Q: The target is Activator of Hsp90 ATPase homolog 1-like protein.

Target sequence: MERVKFTSEFICRASPNIVYQFLTDPACLTRWFCDEVDINDQTYTFVWEGSAEIAELIEDKEGVMVRFAWEDADDDDEYLEFSITKSPVTGETIVYVTDFADDDEVDDQRALWESQLQRMKAKMGG

Starting antibody Fv, numbered sequentially along each chain: VH: QVQLQQWGAGLLKPSETLSLTCAVYGGYLFMSSISWIRQPPGKGLEWIGEIRQSGRTKYNPSLKSRVTMSVDTSKNQFSLKVSSVTAADTAVYFCARSLFTRWRLHVWGKGTTVTVSS VL: QSVLTQPPSASGTPGQRVSISCSGSSSDFRKKKVWWYQQLPGTAPKLLIFNTKRRPSGVPDRFSGSKSGTSASLAISGLRSEDEADYYCAAWDKSLKYAVFGTGTKVTVL

The two are predicted to dock like this:
Amino acid sequence: MERVKFTSEFICRASPNIVYQFLTDPACLTRWFCDEVDINDQTYTFVWEGSAEIAELIEDKEGVMVRFAWEDADDDDEYLEFSITKSPVTGETIVYVTDFADDDEVDDQRALWESQLQRMKAKMGG
Amino acid sequence: QVQLQQWGAGLLKPSETLSLTCAVYGGYLFMSSISWIRQPPGKGLEWIGEIRQSGRTKYNPSLKSRVTMSVDTSKNQFSLKVSSVTAADTAVYFCARSLFTRWRLHVWGKGTTVTVSS
Amino acid sequence: QSVLTQPPSASGTPGQRVSISCSGSSSDFRKKKVWWYQQLPGTAPKLLIFNTKRRPSGVPDRFSGSKSGTSASLAISGLRSEDEADYYCAAWDKSLKYAVFGTGTKVTVL
């Protein structure tokens, strides 16, 4: 069993600032990602079905990139990162999701992010 | 509010197959897993395995050869089968739900008592 | 092979503090998070503590968790008769890819 870093690409029409807002603002996060979220300084407490998952926001570049470190991560070096750019060709917004998973679970985790980011896209208007 | 309902046959003879079902109401469909845990009378908890909504499974190595789990995603129902049962399989069987971590079991079913006659 | 060892029993009088240890056998456990489950007589287990020290909503603050080295601890302060139950620690064994429950501790309120 081996931990693997992977990145998935997701394209949307919302501006980078709107995407950033949907990745960091509690009023936005609860529309697509979690049931509840509480933010205290850099500590995000996300709640699904009454179950809390705690992450630290360890990197925050407004409109560009956010990086979370889960409290119960397998390794201190693991993180969840969203980076945001515009396509130089189409002008559309590209969101890169970088995550870590066991090698036999990478496909499941990609499918999870694909599903979650589709929900975010729907809430942002496309 | 998420709820788990369990059912299945409670009295078996040796060599039969144990078959239990766990239905999930009101929860996320796409991020979930169901673990099965058993507790023999007067004893501790033993993890049997986990099945994700995708159908991917992980089993306790000591039981792997006899255990099969499946999911019917249209009904959000998860099944456990344990083949070739003996008296040692007598226990209360619980299903329990987690989302991201396969082990933070935040919602539990009420349990199904299974007795294997001797 | 992972084993989480707990004392088989603990007791106290109402109002007292009771602590339950949970010991892992490897240095690996120094970095591990621990979960605690409460099982009242005749019921399913209920999540009591996650990530070693965090309480889910609805769990009274007289329940607390901590960890030092390869030993985790659940403390119950202001012990009440309703706390009489079995308590299990749990951890994820990354090497074997399965959940490990502790051996269990029966708490008796005298």
């Amino acid at each position: 069993m081996e931990r693997v870093k992977f990145t998935s690409e997701f394209i949307c029409r919302a501006s980078p600032n709107i995407v950033y807002q949907f990745l960091t603002d509690p009023a936005c996060l609860t529309r697509w990602f979690c049931d509840e979220v509480d933010i205290n300084d850099q500590t995000y407490t996300f709640v699904w079905e009454g179950s809390a998952e705690i992450a630290e926001l360890i990197e925050d570049k407004e409109g560009v990139m956010v990086r979370f470190a889960w409290e119960d991560a397998d390794d201190d070096d693991e993180y969840l990162e969203f980076s945001i750019t515009k396509s130089p060709v189409t002008g559309e917004t590209i969101v890169y999701v970088t995550d870590f998973a066991d090698d036999d679970e990478v496909d499941d985790q990609r499918a999870l992010w694909e599903s979650q980011l589709q929900r975010m896209k729907a809430k942002m208007g496309g | 509010q998420v709820q788990l309902q369990q059912w299945g046959a409670g009295l078996l003879k040796p060599s039969e197959t144990l078959s239990l079902t766990c239905a999930v109401y009101g929860g996320y469909l796409f991020m979930s897993s169901i673990s099965w845990i058993r507790q023999p009378p007067g004893k501790g908890l033993e993890w049997i395995g986990e099945i994700r909504q995708s159908g991917r499974t992980k089993y306790n190595p000591s039981l792997k050869s006899r255990v099969t789990m499946s999911v019917d995603t249209s009904k959000n129902q998860f099944s456990l089968k344990v083949s070739s049962v003996t008296a040692a399989d007598t226990a209360v069987y619980f299903c329990a739900r987690s989302l991201f971590t396969r082990w933070r079991l935040h919602v539990w079913g009420k349990g199904t008592t299974v007795t294997v006659s001797s | 092979q992972s084993v989480l060892t707990q004392p088989p029993s603990a007791s106290g009088t109402p109002g007292q503090r009771v602590s339950i240890s949970c010991s892992g056998s490897s240095s690996d456990f120094r970095k591990k998070k621990v979960w605690w489950y409460q099982q009242l007589p005749g019921t399913a287990p209920k999540l009591l503590i996650f990530n070693t020290k965090r309480r889910p909503s609805g769990v009274p603050d007289r329940f607390s968790g901590s960890k030092s080295g390869t030993s985790a601890s659940l403390a119950i302060s202001g012990l009440r008769s309703e706390d009489e139950a079995d308590y299990y620690c749990a951890a994820w064994d990354k090497s074997l890819k399965y959940a490990v429950f502790g051996t269990g501790t029966k708490v008796t309120v005298l």

A: Every structure and binding effect here is a computer prediction, not a measurement.

Q: Heavy-chain His106 hydrogen-bonds to target Glu49, and light-chain Arg54 pairs with target Glu71. Does heavy-chain His106Gln + light-chain Arg54Lys hurt or help predicted binding?

A: It hurts badly. Gln106 finds no lasting contact, Lys54 only grazes target Glu71, and light-chain Asn51 loses its hydrogen bond there. Loosening the hold on both glutamates probably explains it. The starting design remains the parent.

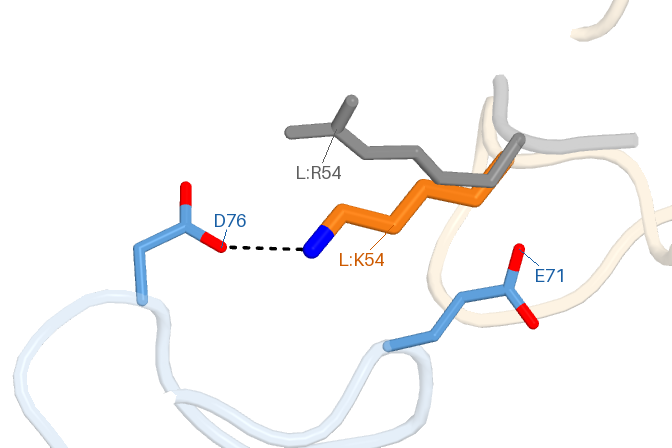
Light-chain Arg54Lys near target Glu71 and Asp76, with the old binder overlaid on the new pose, the old side chain gray, the new orange and target residues blue. In every panel, a dashed line is a polar contact in that particular model; the text goes by what most predictions agree on, which may be fewer bonds.

Q: Heavy-chain Leu99 rests on target Trp48 and Glu49, while heavy-chain Arg102 pairs with target Asp102 and Glu105. Is Leu99Gln + Arg102Asn a predicted gain in affinity?

A: No, predicted affinity falls sharply. The candidate cannot be placed reliably, so its contacts are unknown. Giving up both hydrophobic packing and a positive charge is a plausible cause.

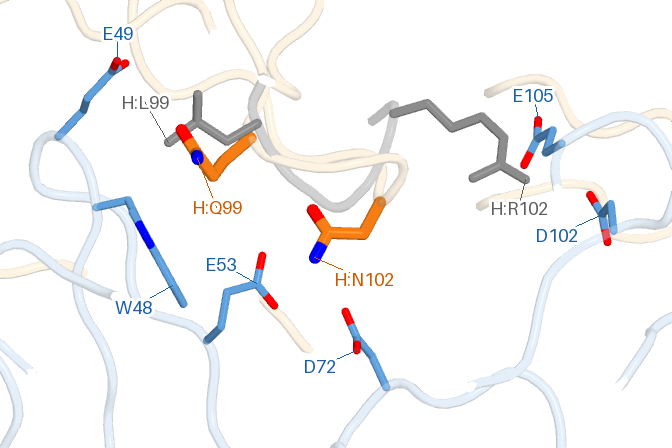
Heavy-chain Leu99Gln + Arg102Asn overlaid on the parent's pose, near target Trp48, Glu49, Asp102 and Glu105.

Q: Heavy-chain Met31 touches target Trp48 and Leu112; light-chain Ser95 has no stable partner. Does Met31Trp + Ser95Tyr reduce predicted affinity?

A: No, it stays about level. Trp31 also reaches target Phe33, Trp113 and Gln116, while Tyr95 stays unengaged. Contacts lost at target Asp74 and Asp104 may offset the extra packing. Neither swap is kept.

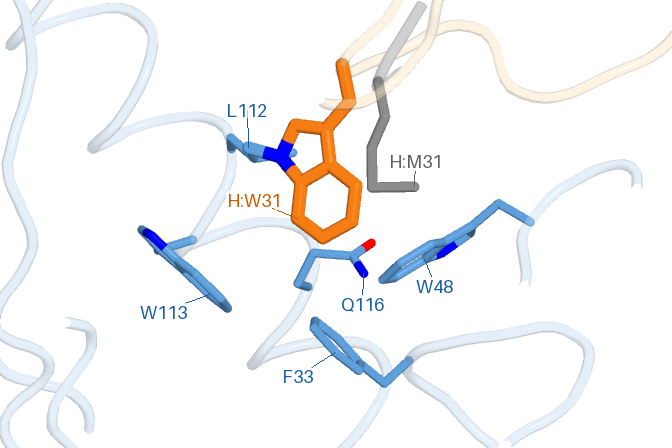
Heavy-chain Met31Trp among target Phe33, Trp48, Leu112, Trp113 and Gln116.

Q: Next is heavy-chain Phe100Tyr + Arg102Ser + Arg104Met. Phe100 lies against target Trp48 and Glu53, Arg102 pairs with target Asp102 and Glu105, and Arg104 with target Glu53 and Asp72. Which is predicted to bind more strongly, candidate or parent?

A: The parent, by far. Tyr100 shifts to target Asp108 and Leu112, Ser102 hydrogen-bonds to target Glu53, and Met104 meets target Ser51. These neutral contacts seem poor substitutes for salt bridges on such an acidic surface.

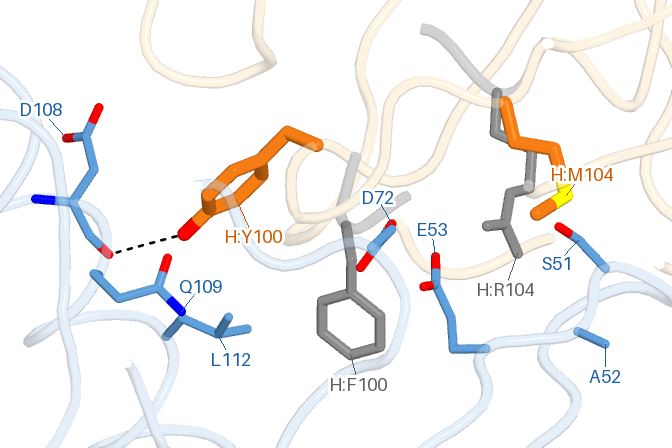
Heavy-chain Phe100Tyr + Arg104Met near target Ser51, Glu53, Asp108 and Leu112.

Q: Heavy-chain Arg104 also bonds to the backbone of target Ala52, and light-chain Arg54 touches target Ile54 besides Glu71. Does Arg104Pro + Arg54Lys help or hurt modelled binding?

A: It hurts. Pro104 holds nothing, although Lys54 pairs with target Glu53, Glu71 and Asp72. Supplying the charge from elsewhere apparently falls short, and proline may also distort the loop.

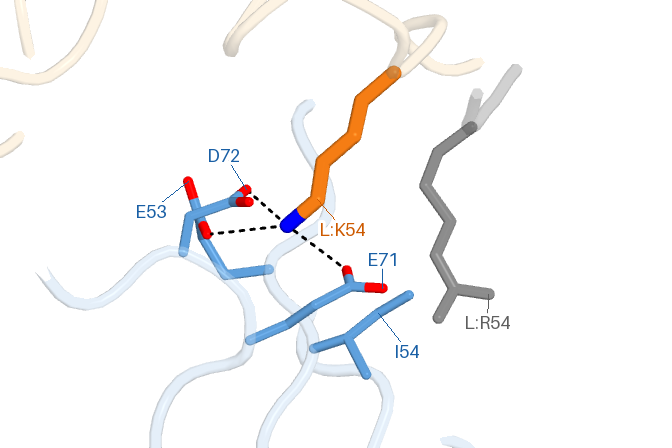
Light-chain Arg54Lys near target Glu53, Ile54, Glu71 and Asp72.

Q: Heavy-chain Tyr28 contacts target Asp35, Trp48 and Glu49; light-chain Lys94 bonds to the backbone of target Asp74. Is Tyr28Ser + Lys94Arg expected to raise affinity?

A: No, it is essentially unchanged, so the parent stays. Ser28 keeps only the backbone bond to target Glu49. Arg94 pairs with target Asp74 and Asp102 but approaches the target's positive Arg3. Gains and losses may cancel.

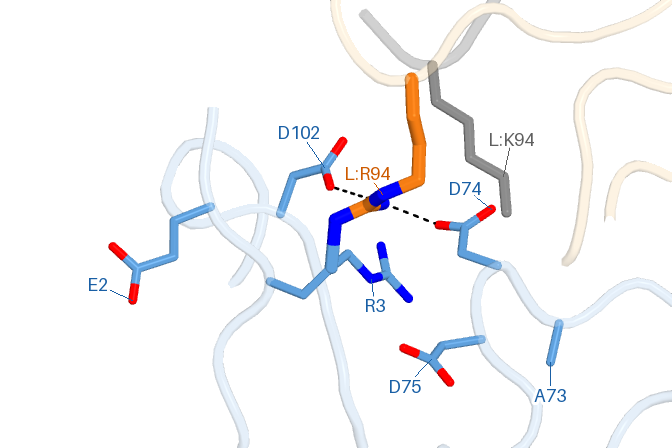
Light-chain Lys94Arg near target Arg3, Asp74 and Asp102.

Q: Heavy-chain Arg102 pairs with target Asp102 and Glu105, and light-chain framework residue Phe50 covers target Ala52 and Ile54. Does Arg102Trp + Phe50Met lower computed affinity?

A: Yes, it does. Trp102 settles against target Glu53 and Trp70, Met50 merely brushes target Ala52, and light-chain Asn51 leaves target Glu71. The new aromatic packing probably cannot repay the lost charge and light-chain contacts.

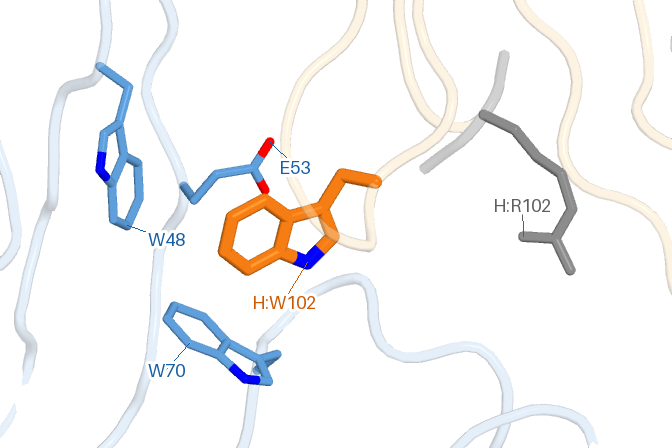
Heavy-chain Arg102Trp near target Trp48, Glu53 and Trp70, with the old binder overlaid on the new pose.

Q: Heavy-chain Thr101 skims target Glu53 and Asp72, and light-chain Lys33 skims target Glu71 and Asp72. How does Thr101Arg + Lys33Tyr rank against the parent in predicted binding?

A: The candidate appears stronger and becomes the parent. Tyr33 lies against target Glu71 and Asp72 and bonds to the former's backbone, which may supply the gain. Arg101 sits near the target's like-charged Arg3, so its contacts explain no benefit, though added positive charge may suit the acidic surroundings.

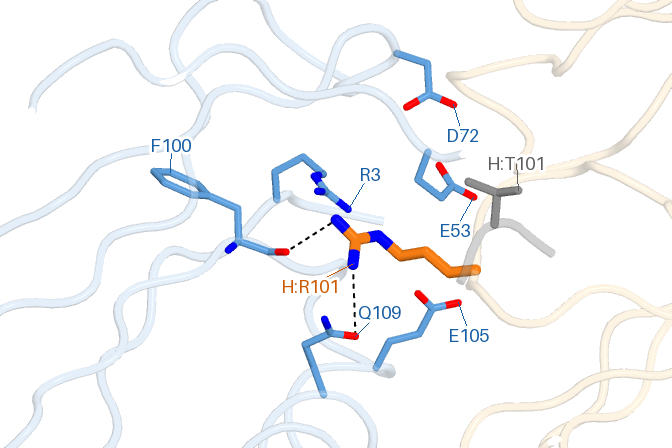
Heavy-chain Thr101Arg near target Arg3, Glu53 and Asp72.

Q: Heavy-chain Arg56 contacts target Asp104 and Glu105, while light-chain Tyr33 and Arg54 hold target Glu71. Is Arg56Asn + Tyr33Phe + Arg54Lys predicted to hurt or help binding?

A: It hurts. Asn56 hydrogen-bonds to target Asp108. Phe33 keeps the packing but lacks the hydroxyl for the backbone bond, and Lys54 retains only target Ile54. Lost polar contacts with target Glu71 are a likely cause.

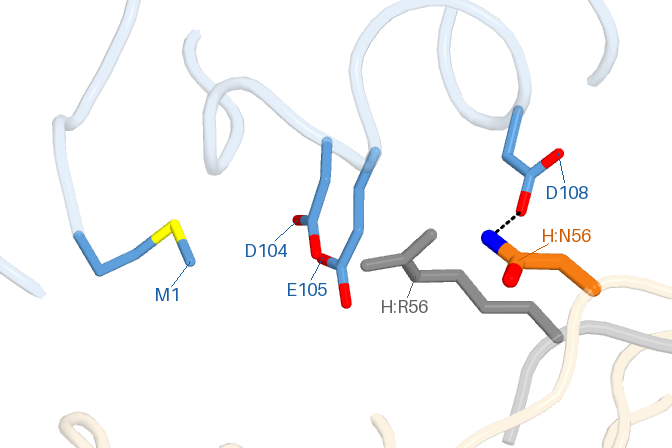
Heavy-chain Arg56Asn near target Asp104, Glu105 and Asp108.

Q: With those same arginines, consider heavy-chain Arg56Asn + heavy-chain Phe100Pro + light-chain Arg54Lys, where Phe100 rests on target Trp48 and Glu53. Is this a computed gain in affinity?

A: No, it is a large predicted loss. Pro100 has no lasting contact, while Asn56 keeps the backbone bond to target Asp104 and Lys54 the salt bridge to target Glu71. That points toward the missing ring or an altered loop shape.

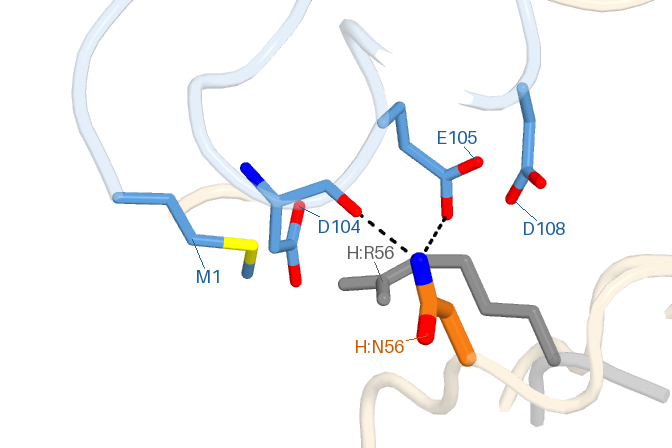
Heavy-chain Arg56Asn with target Met1, Asp104, Glu105 and Asp108.

Q: In the heavy chain, Met31 touches target Leu112, Arg56 target Asp104 and Glu105, and Arg104 target Ala52, Glu53 and Asp72. Does Met31Asp + Arg56Asn + Arg104Phe reduce modelled affinity?

A: Yes, greatly. Asp31 still touches target Leu112 and Asn56 keeps the backbone bond, but Phe104 offers only packing along target Ser51 to Glu53. Losing salt bridges while placing an acid beside a hydrophobic patch probably costs affinity in the model.

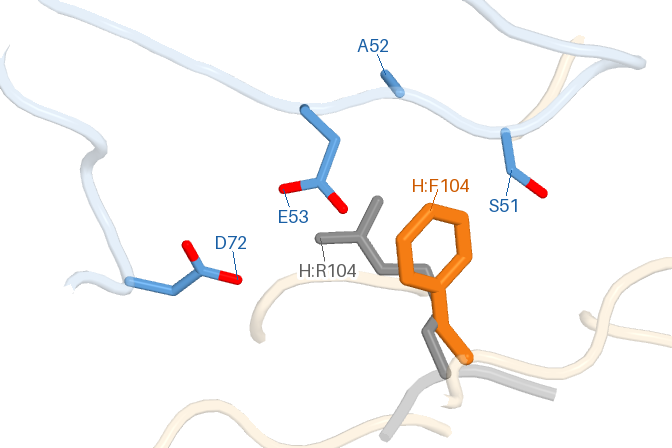
Heavy-chain Arg104Phe near target Ser51, Ala52, Glu53 and Asp72.

Q: Heavy-chain Met31Tyr + Leu99Trp enlarges the residues on target Leu112 and on target Trp48 and Glu49, respectively. Which has the stronger predicted binding, candidate or parent?

A: The parent. Both rings keep the old partners without adding any, while heavy-chain Arg102 loses its salt bridge to target Asp74 and heavy-chain Tyr28 shifts its packing. The bulk may disturb neighboring contacts.

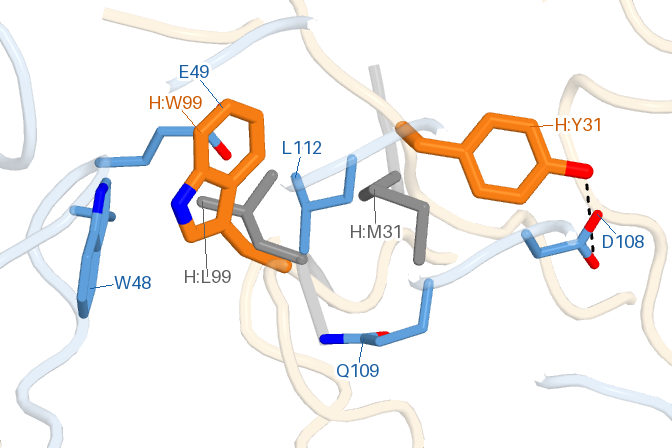
Heavy-chain Met31Tyr + Leu99Trp near target Trp48, Glu49 and Leu112.

Q: Heavy-chain Phe100 touches target Trp48 and Glu53, heavy-chain Arg102 now pairs with target Asp72 and Asp74, and light-chain Lys97 with target Asp102. Does Phe100Trp + Arg102His + Lys97Asn hurt or help predicted binding?

A: Neither, so the parent stays. Trp100 additionally reaches target Phe33, Trp70, Leu112 and Trp113, His102 hydrogen-bonds to target Glu53 and Asp72, and Asn97 just grazes target Met1. Broader packing may balance the surrendered salt bridges.

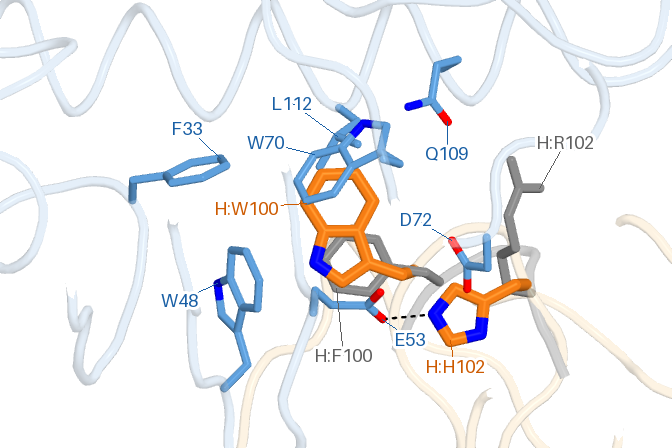
Heavy-chain Phe100Trp + Arg102His among target Phe33, Trp48, Glu53, Trp70 and Asp72.

Q: Heavy-chain Arg56 contacts target Asp104 and Glu105, heavy-chain Trp103 has no stable partner, and light-chain Lys94 contacts target Asp74 and Asp75. Is Arg56Asn + Trp103Arg + Lys94Arg a predicted gain in affinity?

A: Yes, predicted affinity improves, and this becomes the parent. Arg103 forms a salt bridge with target Asp74, Asn56 bonds to target Asp108 and the Asp104 backbone, and Arg94 pairs with target Asp75. Turning an idle residue into a charge partner plausibly helps, though no swap is tested alone.

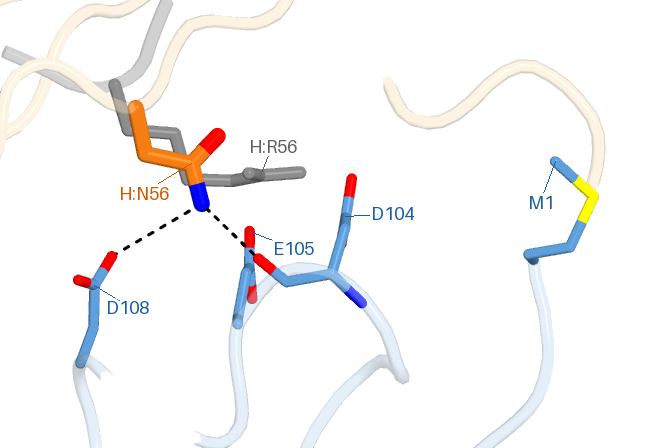
Heavy-chain Arg56Asn beside target Asp104, Glu105 and Asp108.

Q: Heavy-chain Arg104 still holds target Ala52, Glu53 and Asp72, and light-chain Arg94 target Asp74 and Asp75. Does Arg104Trp + Arg94Asn reduce expected affinity?

A: Yes, sharply. Trp104 bonds to target Ser51 and leans on target Glu53, while Asn94 disengages. Both sites lose their salt bridges, again suggesting that bulk cannot replace charge here.

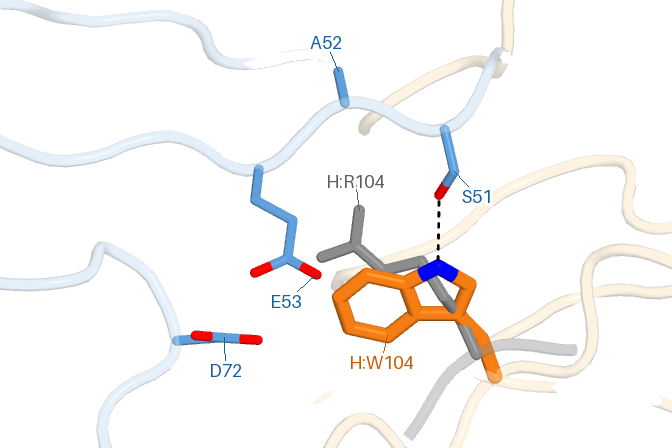
Heavy-chain Arg104Trp near target Ser51, Ala52, Glu53 and Asp72.

Q: Heavy-chain Ser33 has no regular contact, and heavy-chain His106 bonds to target Glu49 and touches target Ser51. How does Ser33Tyr + His106Tyr rank against the parent in modelled binding?

A: The candidate appears stronger, and both swaps are kept. Tyr106 preserves histidine's contacts and heavy-chain Tyr33 only brushes target Glu105, so direct contacts explain little. A subtle repositioning may matter, since heavy-chain Phe100 now reaches target Phe33.

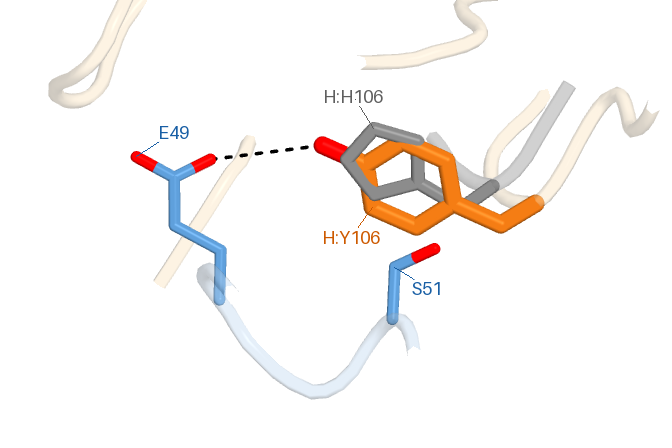
Heavy-chain His106Tyr beside target Glu49 and Ser51.

Q: Heavy-chain Phe100 now nestles among target Phe33, Trp48, Trp70, Leu112 and Trp113, while heavy-chain Arg104 holds target Ala52 and Glu53. Does Phe100Ile + Arg104Leu help or hurt predicted binding?

A: It hurts. Ile100 reaches only target Leu112, and Leu104 skims target Ser51 and Ala52. Hydrophobicity alone seems insufficient without the ring's reach and the arginine's charge.

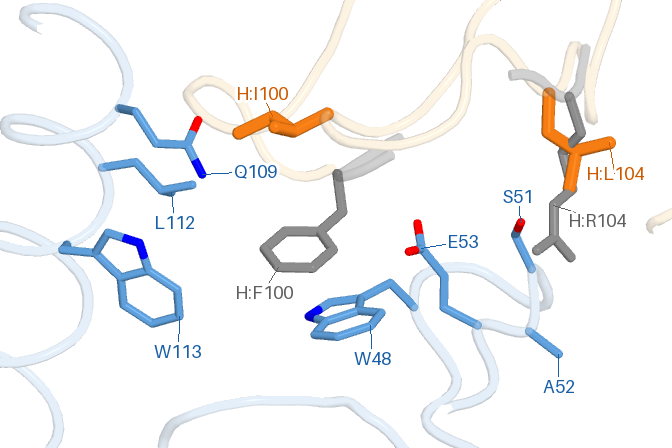
Heavy-chain Phe100Ile + Arg104Leu near target Trp48, Ala52, Glu53 and Leu112.

Q: Which design comes out best overall?

A: The one carrying heavy-chain Ser33Tyr + Arg56Asn + Thr101Arg + Trp103Arg + His106Tyr and light-chain Lys33Tyr + Lys94Arg. It is predicted to bind far better than the start, with a confidently modelled interface.

Its sequence: VH: QVQLQQWGAGLLKPSETLSLTCAVYGGYLFMSYISWIRQPPGKGLEWIGEIRQSGNTKYNPSLKSRVTMSVDTSKNQFSLKVSSVTAADTAVYFCARSLFRRRRLYVWGKGTTVTVSS VL: QSVLTQPPSASGTPGQRVSISCSGSSSDFRKKYVWWYQQLPGTAPKLLIFNTKRRPSGVPDRFSGSKSGTSASLAISGLRSEDEADYYCAAWDRSLKYAVFGTGTKVTVL

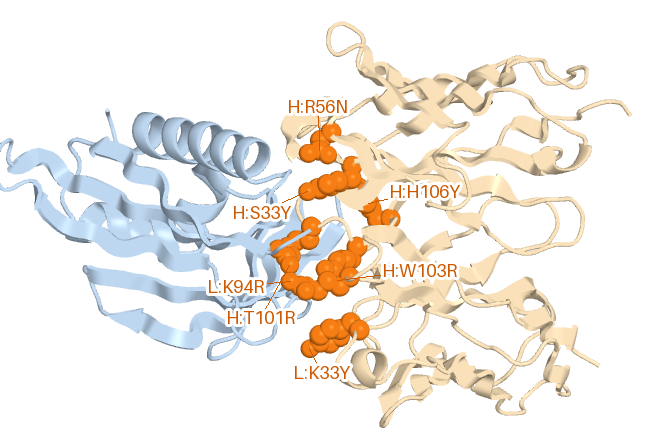
The whole final complex, with the target pale blue, the binder pale orange and side chains differing from the start as orange spheres.

Q: What does this target want from a binder?

A: The predictions favor an aromatic anchor surrounded by positive charge. Heavy-chain position 100 wants a ring in the hydrophobic patch around target Trp48, with leucine beside it at 99. Phenylalanine fits and tryptophan looks tolerable. Heavy-chain arginines 101 to 104 meet target Glu53, Asp72, Asp74, Asp102 and Glu105, supported by heavy-chain Lys58 and light-chain Lys97.

Around that core, the predictions favor polar partners: heavy-chain Arg97 and Tyr106 for target Glu49, heavy-chain Asn56 for target Asp108, and light-chain Tyr33, Asn51 and Arg54 for target Glu71.

They argue against replacing heavy-chain Arg104, putting proline in its loop, or trading salt bridges for bulk without compensation. Every candidate combines swaps, so these preferences for individual positions remain inferences.